# Designing a minibinder against a SWIM zinc finger protein

Target sequence: MHSLNPDLIDLFRAKTAQRGVDYFRRNKVISLELDDETGILSGQVKGSEGRVYLVDIELNPYPDDPAEDAVSGTCTCPIQFNCKHVCALMLRAEKHFGRGSN

Starting binder: GLKKILKKGKKNLKEMKKMFKIAQKLYEIGKGGKKGKKLKKILKQIEKSLKDYEKALKNPENYSEDLFEQIVNSNFELFKWQVKKLIYVFKHQ

Predicted structure:
Amino acid sequence: MHSLNPDLIDLFRAKTAQRGVDYFRRNKVISLELDDETGILSGQVKGSEGRVYLVDIELNPYPDDPAEDAVSGTCTCPIQFNCKHVCALMLRAEKHFGRGSN
Amino acid sequence: GLKKILKKGKKNLKEMKKMFKIAQKLYEIGKGGKKGKKLKKILKQIEKSLKDYEKALKNPENYSEDLFEQIVNSNFELFKWQVKKLIYVFKHQ
Repeated sequence: MHSLNPDLIDLFRAKTAQRGVDYFRRNKVISLELDDETGILSGQVKGSEGRVYLVDIELNPYPDDPAEDAVSGTCTCPIQFNCKHVCALMLRAEKHFGRGSN
Repeated sequence: GLKKILKKGKKNLKEMKKMFKIAQKLYEIGKGGKKGKKLKKILKQIEKSLKDYEKALKNPENYSEDLFEQIVNSNFELFKWQVKKLIYVFKHQ
């Protein structure tokens, strides 16, 4: 099963999500790690011109405030926050962890 | 255009400087508490984000117009998120 979760895509602005899906499908996400103790999802995403960006996503950063933005990812790229690289990593993580099925 | 994006960025920077002053005061109040080291770490991240934002606004020619607009918007959102995080840690200390 290779469907993309539309709820994850809708967390991002339309153009960001489009570029993030493109990066995910082109296998630009080259590493993925979940730190169970901190709840931080980390990974490396290939950019243009041979650059590699480091992405960190905090899962459930504000458990006491459900009205907060559910996407809180940082990146070493110039956008730094909730960029296409964050989107791509999140999609890769959902595929890897989300159901355990292929 | 570029002039409109720069005007927005300068307005955001003024707000960020005000929020940074508040974050500094909260750190000074809470630094002796259980999560004082975490507060200091977040404050340093806030300060770096402010300096990076200011530098970007002074050098808009380093970016395409589309990229610069994304930076002006997303880096402001990052800063606000970091301030919220500091306030959250302060309140739950």

The target was a SWIM zinc finger family protein from an unclassified Endozoicomonas, possibly just one domain of it. The binder had 93 residues and met the target with its third helix.

Picture that helix lying across the site. Its early turns rested on a target loop running through Pro78, Ile79, Gln80 and Phe81. Further along, binder Trp81 reached the target's strand residues Glu58 and Ser72, and the far end approached an acidic loop carrying Tyr62 and Asp64.

All structures and binding outcomes here were computed, and none was checked by experiment. Each candidate was made from, and compared with, the reference, meaning the best binder so far. Every substitution was in the binder.

## p.Asp52Glu, p.Leu78Phe, p.Trp81Arg and p.His92Leu

We began with four substitutions at once. Asp52 and His92 had only grazed target Gln80 and Asp64, respectively. Leu78 had rested against target Gln80 and Phe81, while Trp81 had contacted target Glu58, Ser72 and Phe81 and hydrogen-bonded to Tyr62 and Ser72.

The combination was predicted to weaken binding greatly, and the starting binder remained the reference. The candidate could not be placed reliably on the target. Losing the broad tryptophan ring is a plausible cause, but we cannot separate it from the other changes.

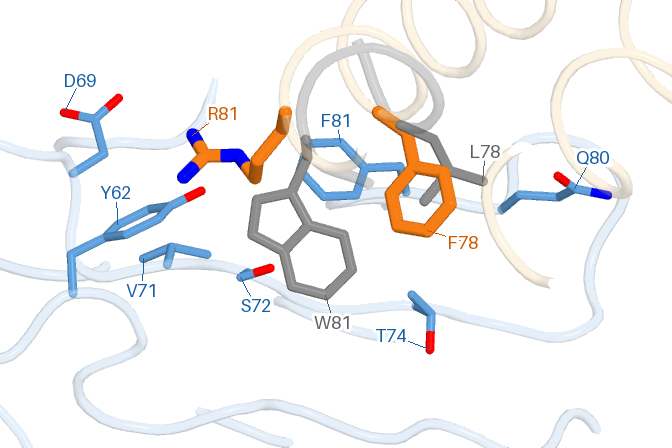
p.Trp81Arg and p.Leu78Phe near target Tyr62, Ser72, Gln80 and Phe81, with old side chains in gray, new ones in orange and target residues in blue. These views use one predicted model apiece and draw its polar contacts as dashes; only those that persist from model to model count as bonds in the text.

## p.Asn75Arg

Asn75 had hydrogen-bonded to target Gln80 and to the backbone of Ile79. Putting arginine there was predicted to strengthen binding, and this candidate became the reference.

Arg75 lay along target Gln80 and hydrogen-bonded to the backbone of Pro78. Elsewhere, binder Asp66 gained a salt bridge to target Arg19, while binder Ser74 lost its bond to the Ile79 backbone and binder Leu78 left Gln80. A longer side chain probably suited this spot because it could cover the loop and still reach a backbone carbonyl.

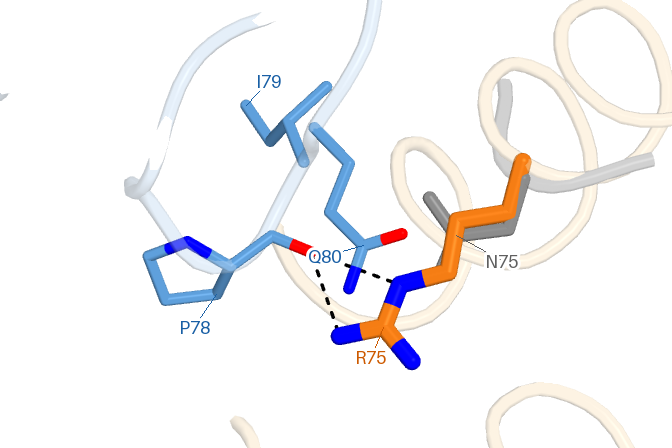
p.Asn75Arg beside target Pro78, Ile79 and Gln80.

## p.Gly1Asn, p.Ser74Asn, p.Leu78Lys and p.Lys84Arg

Gly1, in a loop, had no lasting contact. On the third helix, Ser74 had brushed target Ile79 and Phe81, Leu78 had leaned on Phe81, and Lys84 had touched target Tyr62 and paired with Glu68.

Together, these substitutions strengthened predicted binding, and all four were carried forward. Asn1 stayed clear of the target. Asn74 settled against target Ile79 and hydrogen-bonded to the Phe81 backbone. Lys78 kept the Phe81 contact and added a hydrogen bond to Gln80, and Arg84 formed a salt bridge with target Asp65. Binder Trp81 also reached target Pro61. The new hydrogen bonds may have helped, although this candidate alone could not apportion the credit.

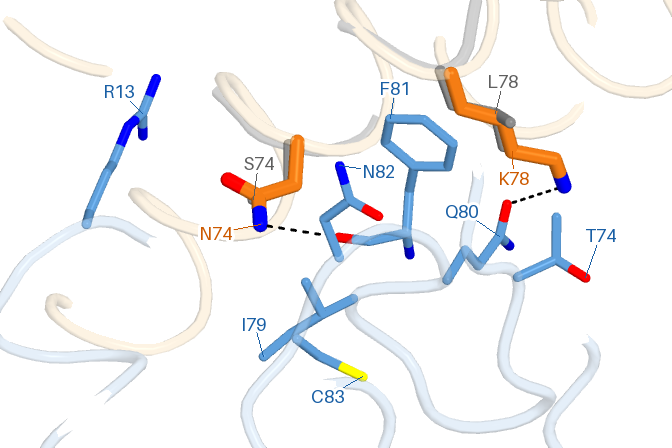
p.Ser74Asn and p.Leu78Lys beside target Ile79, Gln80, Phe81 and Asn82.

## p.Asn74Val

Now take Asn74 alone, with its contact to target Ile79 and its hydrogen bond to the Phe81 backbone. With valine in its place, predicted binding weakened sharply, so asparagine stayed.

Val74 touched both target residues, but its side chain could not hydrogen-bond. Binder Trp81 also lost target Pro61 and Tyr62, and a new salt bridge from binder Lys85 to target Glu58 did not compensate. Even between hydrophobic neighbours, the target's backbone seemed to need a polar partner.

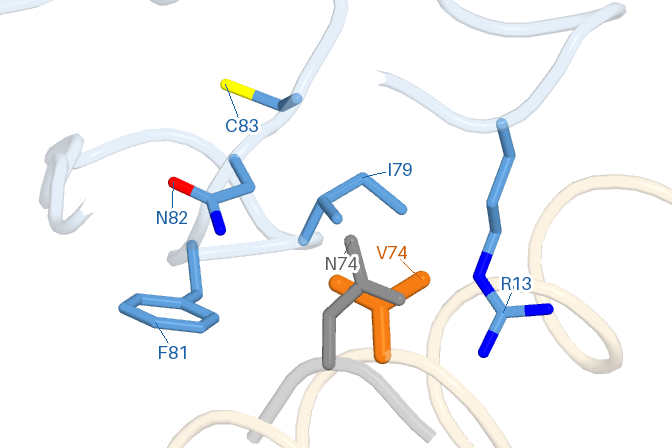
p.Asn74Val near target Ile79, Phe81 and Asn82.

## p.Gln70Ile, p.Glu77Phe, p.Arg84Gln and p.Lys85Arg

Gln70 had rested on target Ile79, and Glu77 on target Phe81. Arg84 had paired with target Asp65, while Lys85 had met target Tyr62 through both close contact and a backbone hydrogen bond.

Much weaker binding was predicted for this set, and none of it was kept. Ile70 and Phe77 simply touched the same partners as before. Arg85 stayed against target Tyr62 and paired with Glu58, but Gln84 only skimmed Tyr62 and Glu68. Binder Trp81 traded target Pro61 for Thr74, and binder Asp66 parted from target Arg19. Losing the salt bridges at positions 66 and 84 may have mattered, though no single substitution can be blamed.

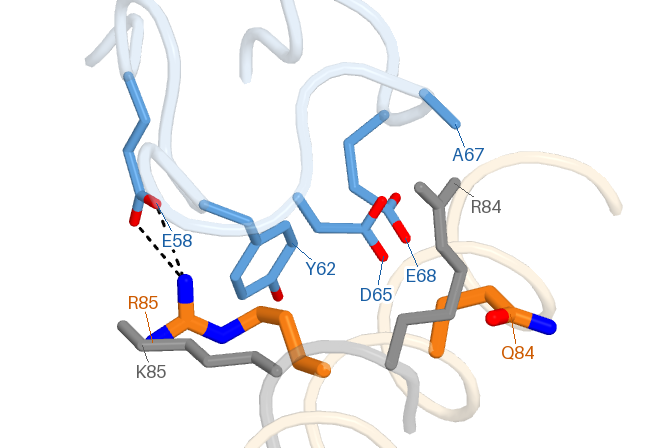
p.Lys85Arg and p.Arg84Gln near target Glu58, Tyr62, Asp65 and Glu68.

## p.Glu77Gln

Glu77 had lain against target Phe81. Replacing it with its neutral counterpart left predicted binding essentially unchanged, and the reference stood. Gln77 made the same contact, suggesting that the ring needed the body of the side chain more than its charge.

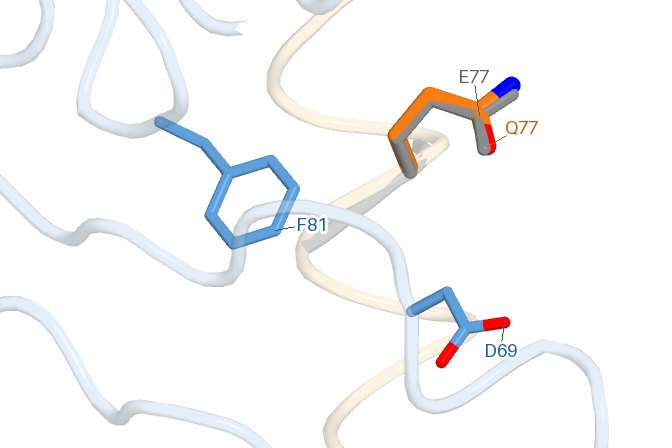
p.Glu77Gln near target Asp69 and Phe81.

## p.Arg84Tyr

What about a ring in place of Arg84, which had formed a salt bridge with target Asp65? Tyrosine was predicted to strengthen binding, giving us a new reference.

Tyr84 nestled against target Tyr62 and Pro63 and hydrogen-bonded to the Asp64 backbone. Binder Lys78, Trp81 and Tyr88 gained contact with target Gln80, Glu58 and Asp64, respectively. Meanwhile, Trp81 left target Pro61, and binder Lys85 and Tyr88 left target Tyr62. Although this loop was acidic, fitting its rings and backbone apparently counted for more than an exposed charge pair.

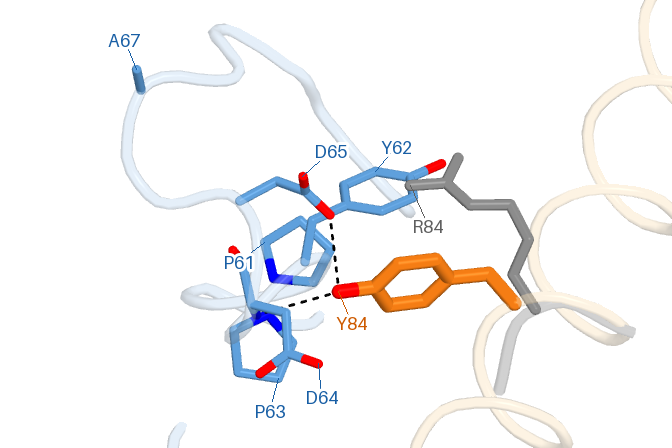
p.Arg84Tyr beside target Tyr62, Pro63, Asp64 and Asp65.

## p.Arg75Val

Arg75 had lain along target Gln80 and bonded to the Pro78 backbone. Valine was predicted to weaken binding severely and was discarded.

Val75 still touched Gln80, but the hydrogen bond was gone. Binder Lys78 also lost its close fit against Gln80, and binder Tyr84 lost target Pro63 and the bond to Asp64. A short, nonpolar side chain here may have unsettled the whole helix.

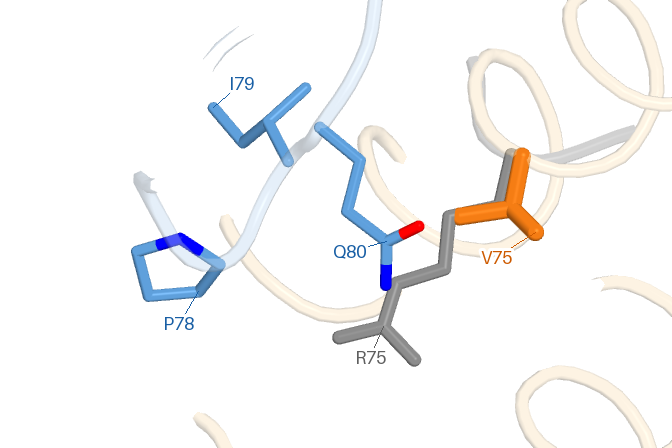
p.Arg75Val beside target Pro78, Ile79 and Gln80.

## p.Asp66Glu

Near the start of the third helix, Asp66 had paired with target Arg19. Lengthening it to glutamate made little difference to predicted binding, so aspartate remained. Glu66 reached both target Lys15 and Arg19, while binder His92 lost its hydrogen bond to target Asp64. Either acid seemed adequate for this basic patch.

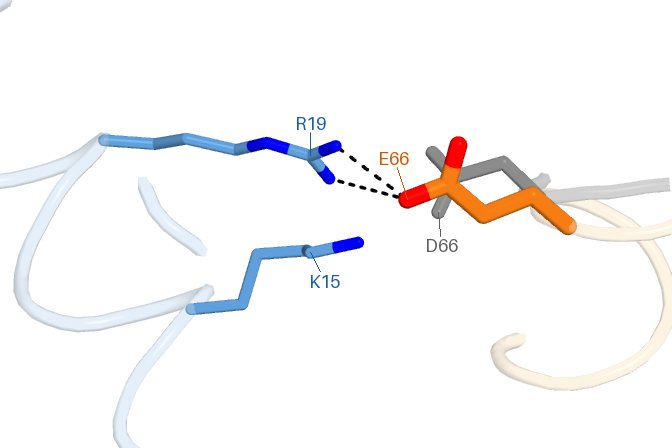
p.Asp66Glu near target Lys15 and Arg19.

## p.Asp52Glu

Asp52, on the second helix, had only just reached target Gln80. With glutamate as the sole change, predicted binding held roughly level, and the reference was retained. Glu52 did hydrogen-bond to Gln80, but a peripheral bond may offer little over bonding to water. This substitution was therefore unlikely to explain our first candidate's loss by itself.

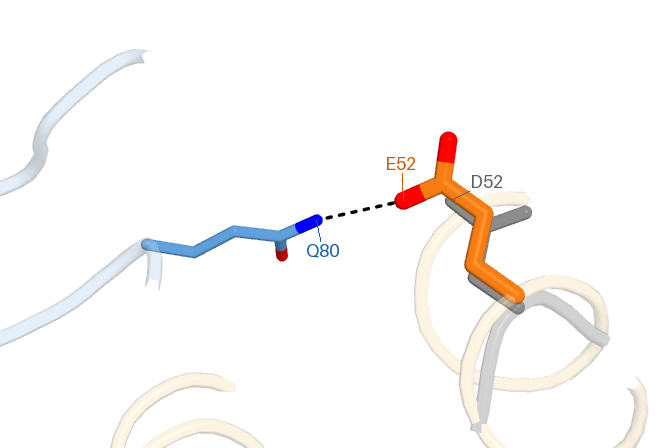
p.Asp52Glu near target Gln80.

## p.Gln70Arg

Gln70 had sat against target Ile79. For arginine, the prediction was drastically weaker binding, and glutamine was kept.

No dependable bound arrangement emerged, so contacts could not explain the result. One possibility is that a long, positive side chain was unwelcome near target Arg19 and Lys84.

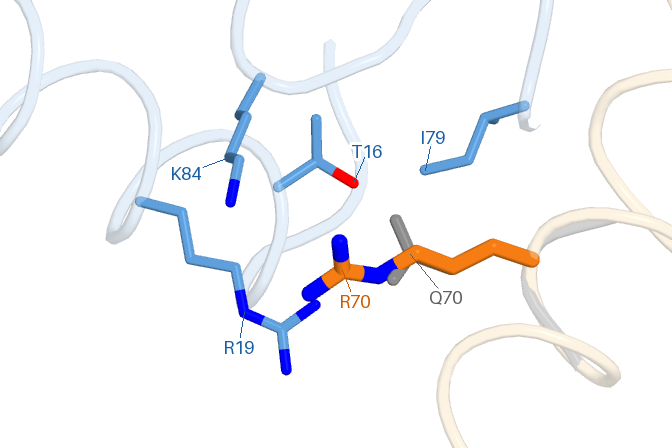
p.Gln70Arg, overlaid on the earlier design's pose, near target Thr16, Arg19, Ile79 and Lys84.

## p.Lys78Leu

Lys78 had lain against target Gln80 and Phe81 and hydrogen-bonded to Gln80. Restoring the original leucine was predicted to weaken binding, and lysine stayed.

Leu78 held only Phe81. Contacts also shifted along the helix: binder Trp81 left target Tyr62 as Lys85 and Tyr88 joined it, and binder Tyr84 and Tyr88 left target Pro63, with Tyr84 gaining Asp65. Lysine probably did better because it offered a hydrocarbon stem to Phe81 and a polar tip to Gln80.

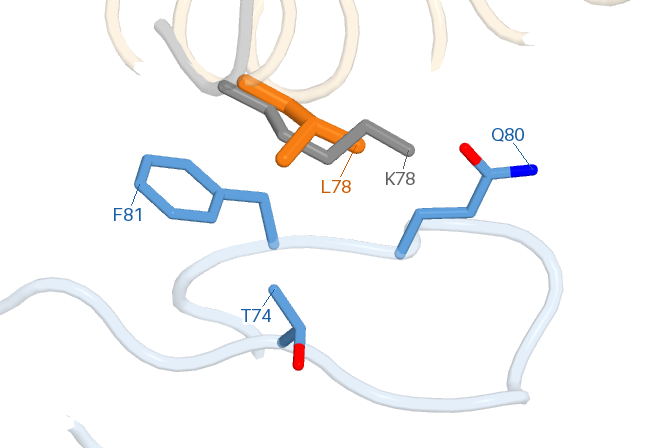
p.Lys78Leu near target Thr74, Gln80 and Phe81.

## p.Arg75Gln

Back at Arg75, with its bond to the target Pro78 backbone and its contact with Gln80, the replacement was glutamine. Predicted binding was about the same, and arginine stayed in the reference.

Gln75 preserved both interactions. Binder Asp52 gained a hydrogen bond to target Gln80, while binder Lys78 fitted less closely against it. Set beside asparagine and valine, this suggested that position 75 needed a donor long enough to reach Pro78, with charge being optional.

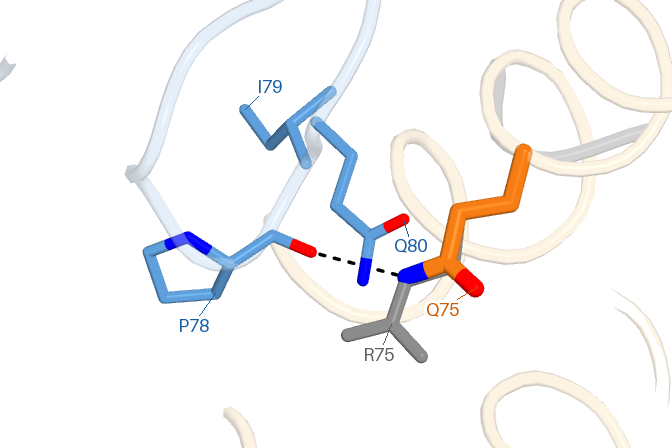
p.Arg75Gln beside target Pro78, Ile79 and Gln80.

## p.Ile71Glu

Ile71 had rested on the ring of target Pro78. Glutamate brought a steep weakening of predicted binding and was not adopted. The model found no trustworthy placement for this candidate, so the reason is an inference: a carboxylate would be costly to bury against a nonpolar proline.

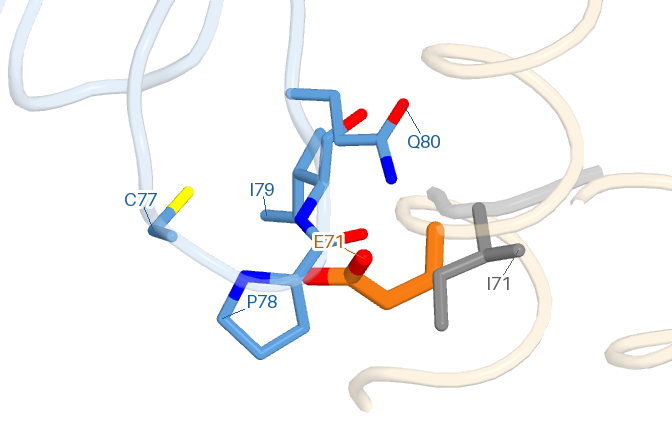
p.Ile71Glu, overlaid on the earlier design's pose, near target Cys77, Pro78, Ile79 and Gln80.

## p.Lys78Asn

Here asparagine replaced Lys78, which had spanned target Phe81 and Gln80 and bonded to the latter. Binding was predicted to weaken, leaving the reference in place.

Asn78 touched Phe81 alone, and binder Lys91 lost its salt bridge to target Asp64. Polarity was apparently not enough without the length to reach Gln80.

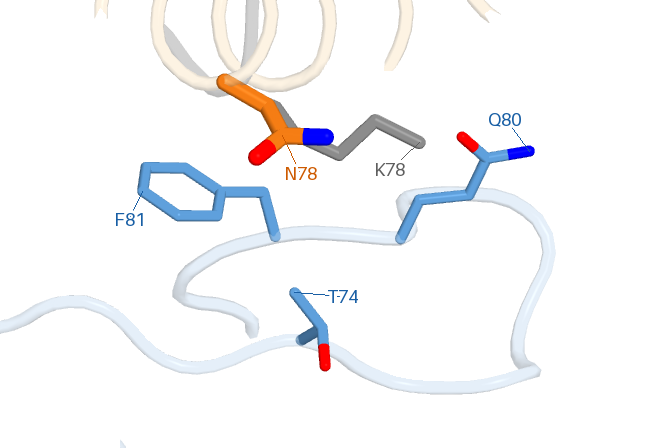
p.Lys78Asn near target Thr74, Gln80 and Phe81.

## p.Lys78Trp

The same lysine, with its hold on target Gln80 and Phe81, was also exchanged for tryptophan. This candidate was predicted to bind far more weakly and was set aside.

Trp78 met Phe81 but, like leucine and asparagine, missed Gln80. Binder Trp81 lost target Glu58, and binder Tyr84 lost target Pro63 and its bond to Asp64. The bulky ring may have displaced the helix, which would account for the larger penalty.

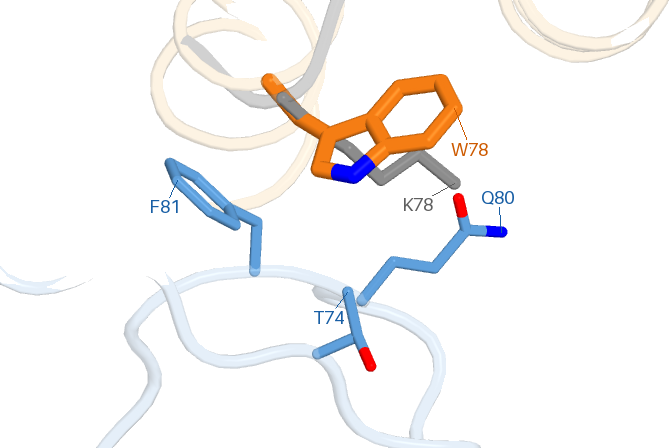
p.Lys78Trp near target Thr74, Gln80 and Phe81.

## The final design and what the target wanted

The best design overall was the p.Arg84Tyr candidate. Relative to the start, it carried p.Gly1Asn, p.Ser74Asn, p.Asn75Arg, p.Leu78Lys and p.Lys84Tyr. Its interface was modelled with confidence, and it was predicted to bind far more strongly than the starting binder.

Final binder: NLKKILKKGKKNLKEMKKMFKIAQKLYEIGKGGKKGKKLKKILKQIEKSLKDYEKALKNPENYSEDLFEQIVNNRFEKFKWQVYKLIYVFKHQ

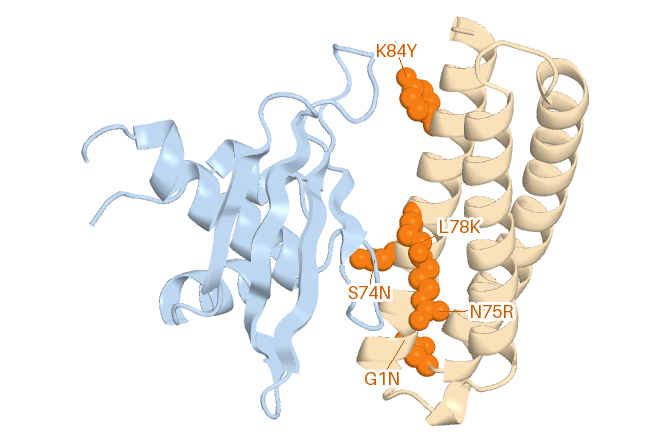
The whole final complex, with the target in pale blue, the binder in pale orange and side chains that differ from the start as orange spheres.

So what should we take away? Along the target loop from Pro78 to Asn82, the predictions favored polar side chains with the right reach. Binder position 74 suited asparagine, which bonded to the Phe81 and Asn82 backbone. Position 75 suited arginine or glutamine, and position 78 suited a long, slender lysine. Beside them, binder Leu67 and Ile71 covered target Ile79 and Pro78.

Further along, the predictions favored tyrosine at binder position 84, against target Tyr62 and Pro63. Binder Trp81 spanned the middle of the site, though it was never varied alone, and binder Tyr88, Lys91 and His92 gathered around target Asp64. There was latitude at the edges, with either acid at positions 52 and 66, and glutamate or glutamine at 77.

The predictions argued against arginine at binder position 70, glutamate at 71, valine at 74 or 75, and short or bulky replacements at 78. Above all, they favored keeping the hydrogen bonds to the target's loops, even where the neighbours looked hydrophobic.